The target is YbgF, a bacterial protein of the Tol-Pal system. Its site is largely helical, with aromatic side chains set among charged and polar ones, and the binder is an antibody Fv.

Target sequence: MMQKASYAEATAAFSDFLQRNPNDSLADNARYWLGESYYARSDYPRAAETFLDAYEKNKTGPKAPDTLLKLGMALGKLDKKKEACASFRELSRSFPNATAQIKDKAAQESQRIGCS

Starting design: VH: EVQLQQSGPELVQPGASVKISCKTSGYNFEKFSVHWVKQSHGKSLEWIGGINAGTGEASYKQSFKDKATLTVDKSSSTAYMELNSLTSEDSAVYYCATGHREYWGQGTLVTVSA VL: DILLTQSPAILSVSPGERVSFSCRASQSVETNLHWFQQRINGSPRLLIEYATDLQSGIPSRFSGSGSGTDFTLTINSVESEDIADYYCQQNYEDPLTFGSGTKLEIK

Predicted starting complex, target first:
């Protein structure tokens, strides 16, 4: 229970920060962590919405590959195969120099859900 | 489905070399890296390095750079690790694993005789 | 290198008890922290990925939590088949590192 309360507190804190500081230099990082907070609580619909918003607001930022990976993972949890596969394809296409860890995980998820 | 089958145990003399194979099946070998991990008796797991099965590019933990050589053979979907200049400190079980360590080989025991 | 410190080294419990394994990273690894089980004479087996994602085929009594530097693996009600060593591992940055492990014993 304490760990779940921690994620709820993190959600509130990141949400409040972004409401007050939407263009802050830390806003991209905060959007990513807001999505992670929803994901950790198994709130995959809000996680996916948040990660998508994060990517659309900064498609070239340092968190963009991580965001696309987590977006695809959240969509996979929602059984939205077509959309999950699109996120993994965008990651591969737009971030060929993402870390090996991100690329390996995206490949693993693509194979698991049957992306072509 | 996904399987990583390692070569059998090795009993070797100090100063020798050994080459361990890791034959994979059930997934697209070229899409994933293969990682190698050392486990000495009664001790924790230690990452040796990883190799991109598509490009053949390898990376190593600094302490293993002069000890281990990672290669792949795409035609057989097999990864290899060669350990050179063996000493008793190299006696361990060695594992191969897929890039996100979801699947592991059964381990290969290397014993360097005193 | 990122040091992962696991505590305690040994957990000794009765069947049905709830147990928690601690892993502390020397710097933030975000959620790039994974948990493995290794039974005697077995290969490591992935239990939890990305701090909280329970792997397919792993019993629901296992769960993970945490982010940043402090992580916990929990077994809600220990069964005799859970006797094993448990390791955390980070892949936030190279070199990949493992914790020293926690041994679970059943009284």
């Amino acid at each position: 229970m304490m760990q779940k309360a921690s994620y709820a507190e993190a959600t509130a804190a990141f949400s409040d920060f972004l409401q007050r500081n939407p263009n802050d230099s830390l806003a991209d990082n905060a959007r990513y962590w807001l999505g992670e907070s929803y994901y950790a609580r198994s709130d995959y619909p809000r996680a996916a919405e948040t990660f998508l918003d994060a990517y659309e607001k900064n498609k070239t930022g340092p968190k963009a590959p991580d965001t696309l990976l987590k977006l695809g993972m959240a969509l996979g949890k929602l059984d939205k195969k077509k959309e999950a596969c699109a996120s993994f394809r965008e990651l591969s296409r737009s971030f060929p120099n993402a870390t090996a860890q991100i690329k390996d995980k995206a490949a693993q998820e693509s194979q698991r859900i049957g992306c072509s | 489905e996904v399987q990583l089958q390692q070569s059998g145990p090795e009993l070797v003399q100090p100063g020798a070399s050994v080459k361990i194979s890791c034959k994979t099946s059930g997934y697209n070998f070229e899409k994933f890296s293969v990682h190698w991990v050392k486990q000495s008796h009664g001790k924790s797991l230690e990452w040796i390095g990883g190799i991109n099965a598509g490009t053949g590019e390898a990376s190593y933990k600094q302490s293993f750079k002069d000890k281990a050589t990672l290669t792949v053979d795409k035609s057989s979907s097999t990864a290899y690790m060669e350990l050179n200049s063996l000493t008793s400190e190299d006696s361990a079980v060695y594992y191969c694993a897929t890039g996100h360590r979801e699947y592991w080989g059964q381990g290969t025991l290397v014993t360097v005789s005193a | 290198d990122i040091l992962l410190t696991q505590s305690p080294a040994i957990l000794s419990v009765s069947p049905g008890e709830r147990v928690s394994f601690s892993c502390r990273a020397s710097q933030s690894v975000e959620t790039n922290l994974h948990w493995f089980q290794q039974r005697i004479n077995g290969s490591p087996r992935l239990l939890i990925e990305y701090a909280t994602d329970l792997q397919s085929g792993i019993p629901s009594r296992f769960s993970g939590s945490g982010s940043g530097t402090d992580f916990t693996l929990t077994i809600n009600s220990v069964e005799s088949e859970d006797i094993a060593d448990y390791y955390c591992q980070q892949n936030y940055e190279d070199p990949l590192t493992f914790g020293s492990g926690t041994k679970l014993e059943i009284k």

Numbering runs sequentially along each chain. Antibody residues are marked heavy or light, and all others belong to the target. Structures and outcomes alike are predictions, untested by experiment. Each design is compared with the working design, the best so far.

Problem: What do heavy H100I and E102Q do together?

Solution: Predicted affinity falls, so neither is kept. Heavy His100 rests against Lys105, and isoleucine also reaches Asp104 and Gln108. Heavy Gln102 keeps the glutamate's hydrogen bond to Gln108 but loses its packing. A greasy side chain may suit these polar neighbours poorly, though either swap could be responsible.

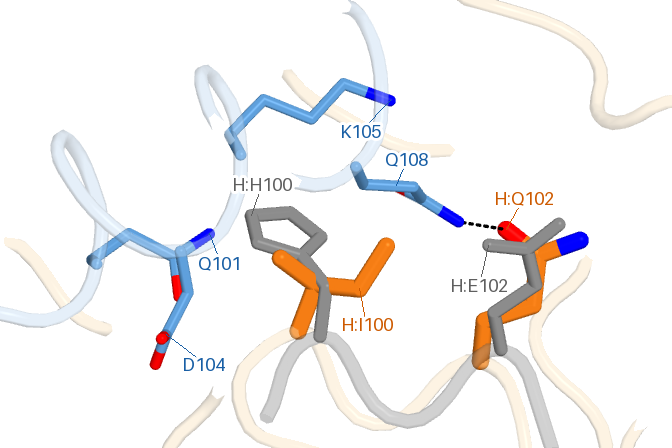
Heavy H100I and E102Q near Asp104, Lys105 and Gln108, with old side chains gray, new ones orange and target residues blue. Each close-up shows one of several predicted models, with close polar atoms joined by dashes; a bond that most other predictions lack is treated as absent in the text.

Problem: How does light N91S, in CDR-L3, fare?

Solution: Predicted affinity is much higher, and this becomes the working design. Serine touches Gln101 just as asparagine does, but elsewhere light Thr31 gains hydrogen bonds to Glu36 and Lys70. The smaller side chain may let the light chain settle into a better position.

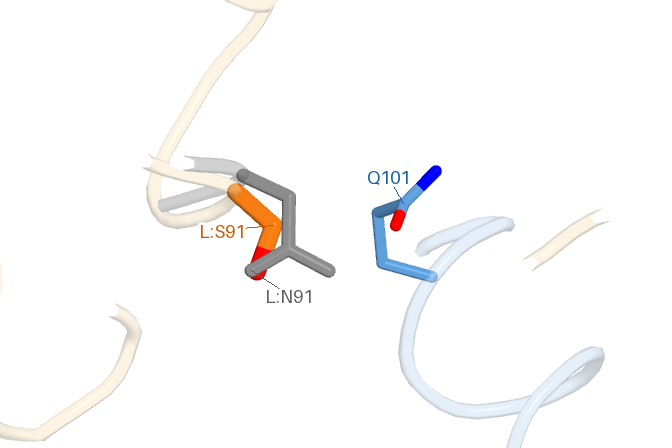
Light N91S beside Gln101.

Problem: What happens with heavy H35F and light Y50H?

Solution: The design ranks far lower and is dropped. Heavy Phe35 leans on Gln101, which histidine only grazes. Light Tyr50 lies against Lys70, Met73 and Lys105, whereas histidine finds no steady contact, and the hydrogen bonds from light Thr31 and light Asp53 vanish. Tyrosine's broad ring probably suits those long side chains, though its swap is not isolated.

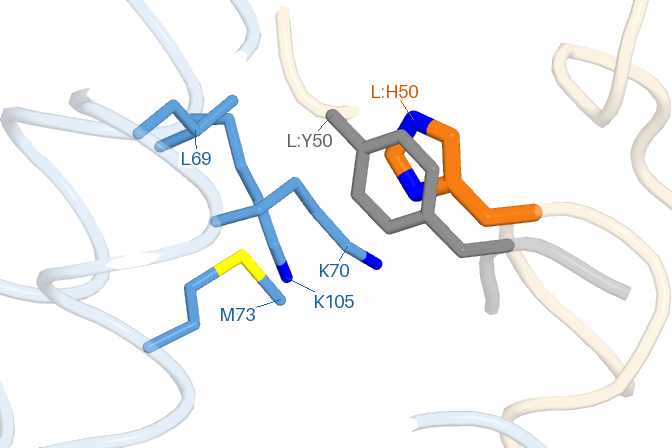
Light Y50H with Leu69, Lys70, Met73 and Lys105.

Problem: Does heavy Y27H, in CDR-H1, make a difference?

Solution: Predicted affinity is about the same, and the working design stands. Either ring merely brushes Gln111, so little seems to depend on it.

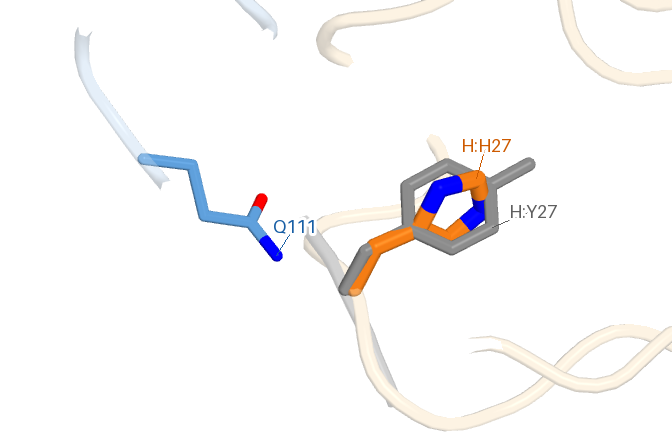
Heavy Y27H near Gln111.

Problem: What is the effect of light E30V, in CDR-L1?

Solution: Predicted affinity decreases sharply, so the glutamate stays. It touches Trp33 and forms a salt bridge with Lys63, despite the like charge of nearby Asp66. Valine contacts Tyr32 and Trp33 but cannot pair with lysine, and light Thr31 and light Tyr50 both lose hold of Lys70. The salt bridge appears to outweigh the repulsion.

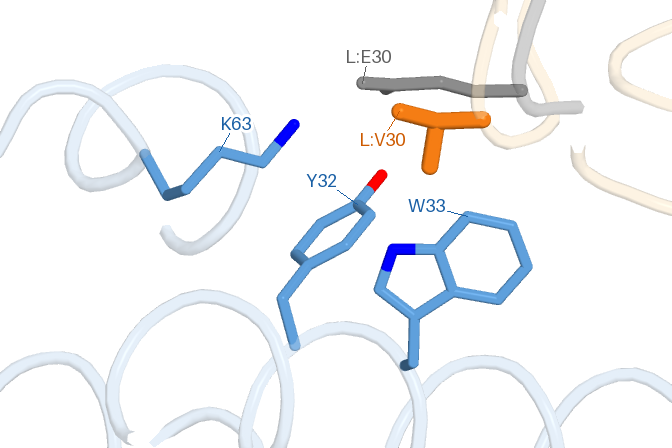
Light E30V with Tyr32, Trp33 and Lys63.

Problem: How do heavy N28S and G99A compare?

Solution: They are expected to reduce affinity and are set aside. Heavy position 28 loses its backbone hydrogen bond to Gln111. Heavy Ala99 presses against Asp104, which glycine hardly reaches, while heavy Ser33 loses its backbone bond to that aspartate. The added methyl may crowd it, but the swaps cannot be separated.

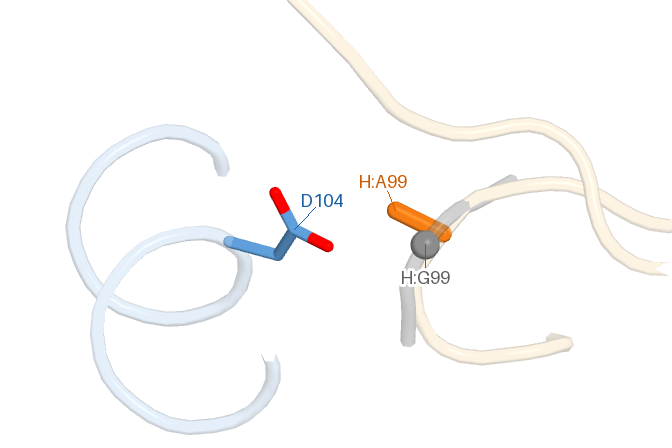
Heavy G99A beside Asp104.

Problem: What comes of light E49D and T52L?

Solution: Predicted affinity rises, and both enter the working design. The shorter light Asp49, a framework residue, keeps the salt bridge to Lys105 while giving up packing against it. Light Thr52 touches Tyr7 and Ala40, and leucine retains only Ala40. Leucine may suit that nonpolar spot, but the contacts do not clearly explain the gain.

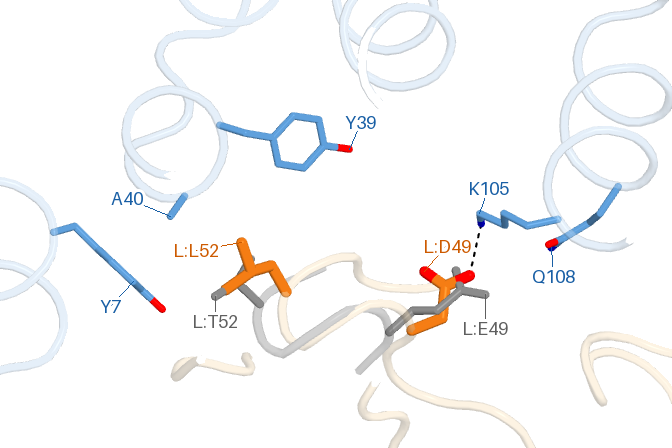
Light T52L and E49D with Tyr7, Tyr39, Ala40 and Lys105.

Problem: And light L52F, in CDR-L2?

Solution: It ranks lower, so leucine remains. Phenylalanine adds Tyr39 to the Ala40 contact, and the backbone of heavy Gly26 bonds to Gln111. However, light Thr31 loses its bond to Lys70 and light Glu30 moves away from Asp66, suggesting that the larger ring displaces CDR-L1.

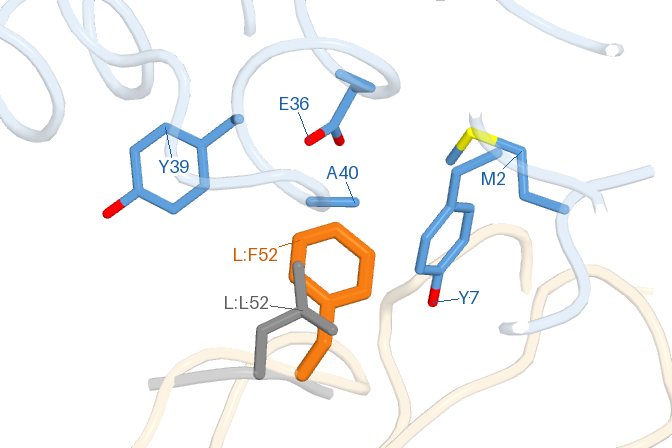
Light L52F with Tyr39 and Ala40.

Problem: What follows from pairing heavy Y27H with heavy E102Y?

Solution: Predicted affinity holds roughly level, and neither is adopted. Heavy His27 again skims Gln111, while heavy Tyr102 gives up the glutamate's hydrogen bond and packing with Gln108. New contacts may compensate: heavy His100 meets Asp104, light Ser65 meets Lys4, and light Ser67 bonds backbone to backbone with Met2.

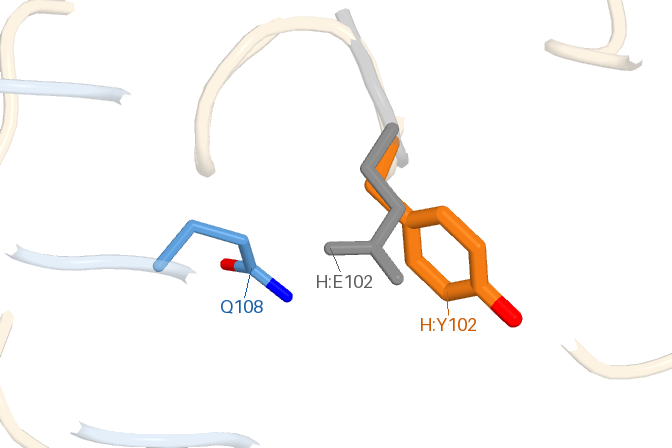
Heavy E102Y near Gln108.

Problem: How do light E30M and S91M perform?

Solution: Predicted affinity is far lower, and both are discarded. Light Met30 touches Tyr32, Trp33, Lys63 and Asp66 but, like valine, forms no salt bridge, and light Thr31 again loses Lys70. Light Met91 still contacts Gln101. The missing charge is a plausible cause, though bulk at light position 91 may contribute.

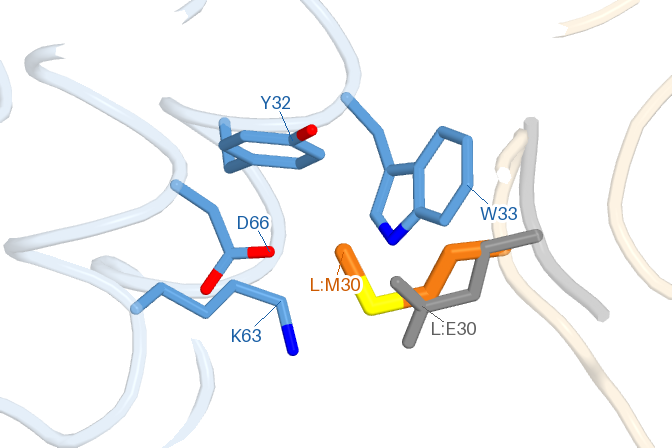
Light E30M with Tyr32, Trp33, Lys63 and Asp66.

Problem: What about heavy E102P with light D49E?

Solution: The pair ranks much lower and is not kept. Light Glu49 keeps the Lys105 salt bridge and regains packing there, while heavy Pro102 loses Gln108 altogether. Heavy His100 also slips off Lys105, light Thr31 loses its bond to Lys70, and light Asp53 no longer lies against Tyr39. Since tyrosine is tolerated at heavy position 102, proline's rigid backbone may matter more than the lost bond, though light D49E could share the blame.

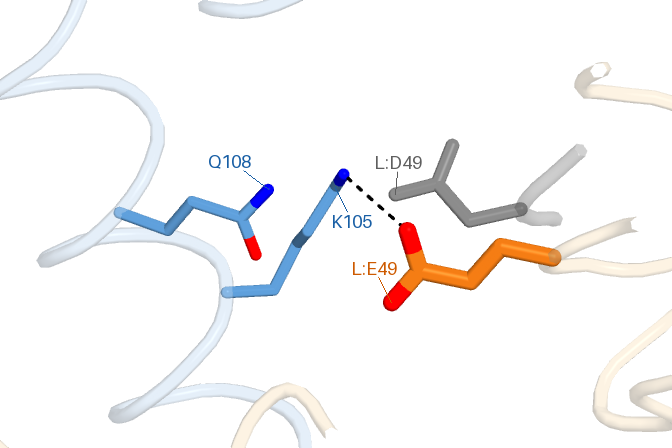
Light D49E with Lys105 and Gln108.

Problem: Does heavy R101F, in CDR-H3, change anything?

Solution: Predicted affinity is essentially unchanged, as is the working design. The arginine bonds to Gln101 in the starting design but by now has no steady partner, and neither does phenylalanine.

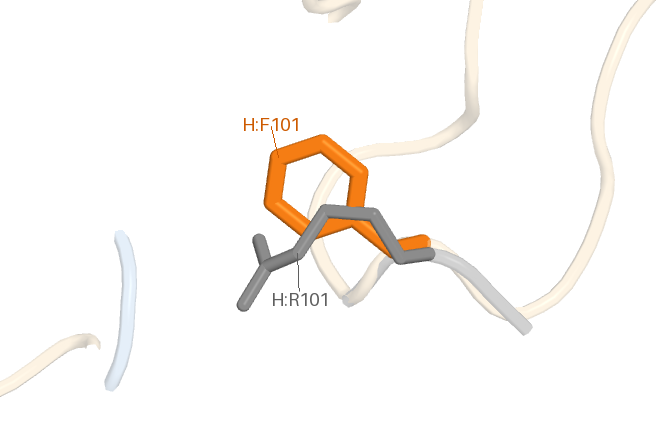
Heavy R101F, with no target residue close enough to draw.

Problem: What happens when heavy Y27H, R101F and E102Y join light D94N?

Solution: Predicted affinity increases, and all four are carried forward. Heavy Phe101 makes no steady contact, while heavy His27 only grazes Gln111, heavy Tyr102 Gln108, and light Asn94, like the aspartate before it, Gln101. The gains lie next door: heavy His100 reaches Asp104, and heavy Tyr103 bonds to Gln108, replacing the bond from heavy Glu102. Light D94N is the only new swap, but the combination may be what counts.

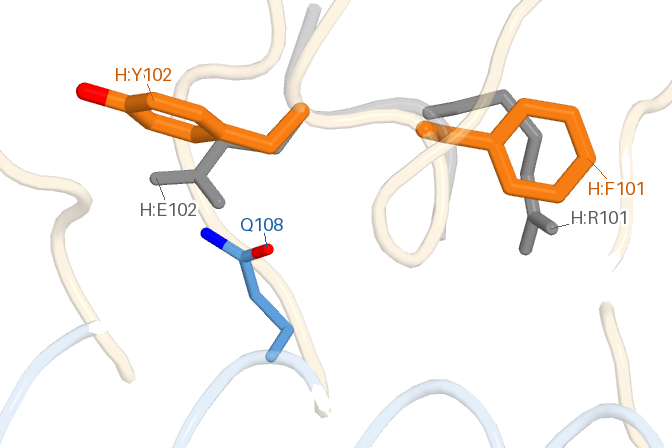
Heavy E102Y and R101F with Gln108.

Problem: How does heavy S33G fare alongside light D49S, Y50W and D53L?

Solution: The design ranks far lower and is dropped, with no reliable binding pose to inspect. The swaps remove heavy Ser33's hydroxyl, which bonds to Asp104, and the light chain acids that pair with Lys105 and Lys77. They also enlarge the ring lying against Leu69, Lys70, Met73 and Lys105. Any of these could contribute.

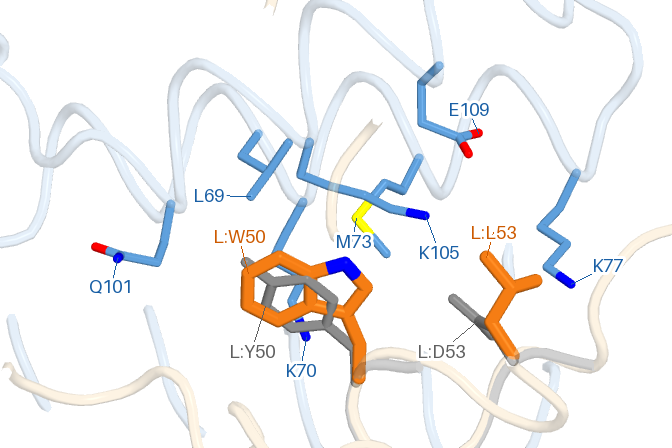
Light Y50W and D53L laid onto the earlier design's pose, with Leu69, Lys70, Met73, Lys77 and Lys105.

Problem: What results from heavy F32I, S33T and Y103R with light D53E?

Solution: Predicted affinity falls steeply, and none is kept. Heavy Thr33 preserves the bonds to Asp104. Light Glu53 keeps the Tyr39 hydrogen bond and Lys77 salt bridge, shifting its packing from Tyr39 to Met73. But heavy Ile32 loses phenylalanine's contact with Ala107 and Gln108, and heavy Arg103 loses tyrosine's bonds to Gln108 and Gln111. Despite some new packing elsewhere, losing these aromatics seems the likeliest cause.

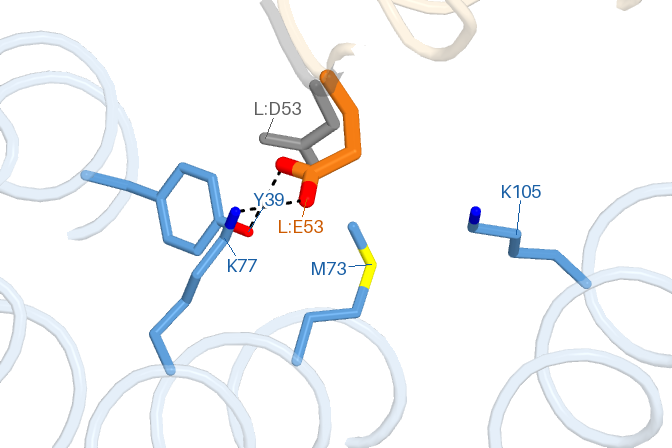
Light D53E with Tyr39, Met73 and Lys77.

The best design carries heavy Y27H, R101F and E102Y with light E49D, T52L, N91S and D94N. It ranks far higher than the start, and its interface is predicted with confidence.

Final design: VH: EVQLQQSGPELVQPGASVKISCKTSGHNFEKFSVHWVKQSHGKSLEWIGGINAGTGEASYKQSFKDKATLTVDKSSSTAYMELNSLTSEDSAVYYCATGHFYYWGQGTLVTVSA VL: DILLTQSPAILSVSPGERVSFSCRASQSVETNLHWFQQRINGSPRLLIDYALDLQSGIPSRFSGSGSGTDFTLTINSVESEDIADYYCQQSYENPLTFGSGTKLEIK

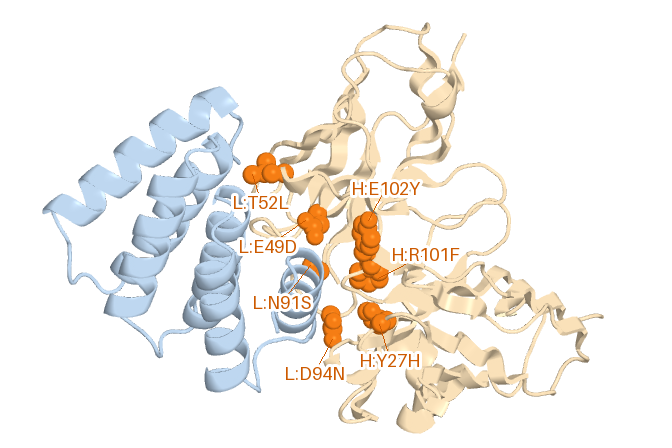
The final complex, with the target pale blue, the binder pale orange and changed side chains as orange spheres.

The predictions favor acids facing this target's lysines: light Glu30 at Lys63, light Asp49 at Lys105 and light Asp53 at Lys77. They also favor light Tyr50 across Leu69, Lys70, Met73 and Lys105, a small serine at light position 91, and leucine over phenylalanine beside Ala40. Light Thr31 should stay bonded to Glu36 and Lys70, since losing the Lys70 bond repeatedly accompanies lower predicted affinity.

On the heavy chain, the favored pattern is a hydroxyl at position 33 for Asp104, His100 against Asp104 and Lys105, and aromatics at 32 and 103 along the helix bearing Gln108. Heavy positions 27 and 101 appear tolerant. The predictions argue against trading the Lys63 salt bridge for hydrophobic contact and, less certainly, against crowding Asp104 or placing proline at heavy position 102.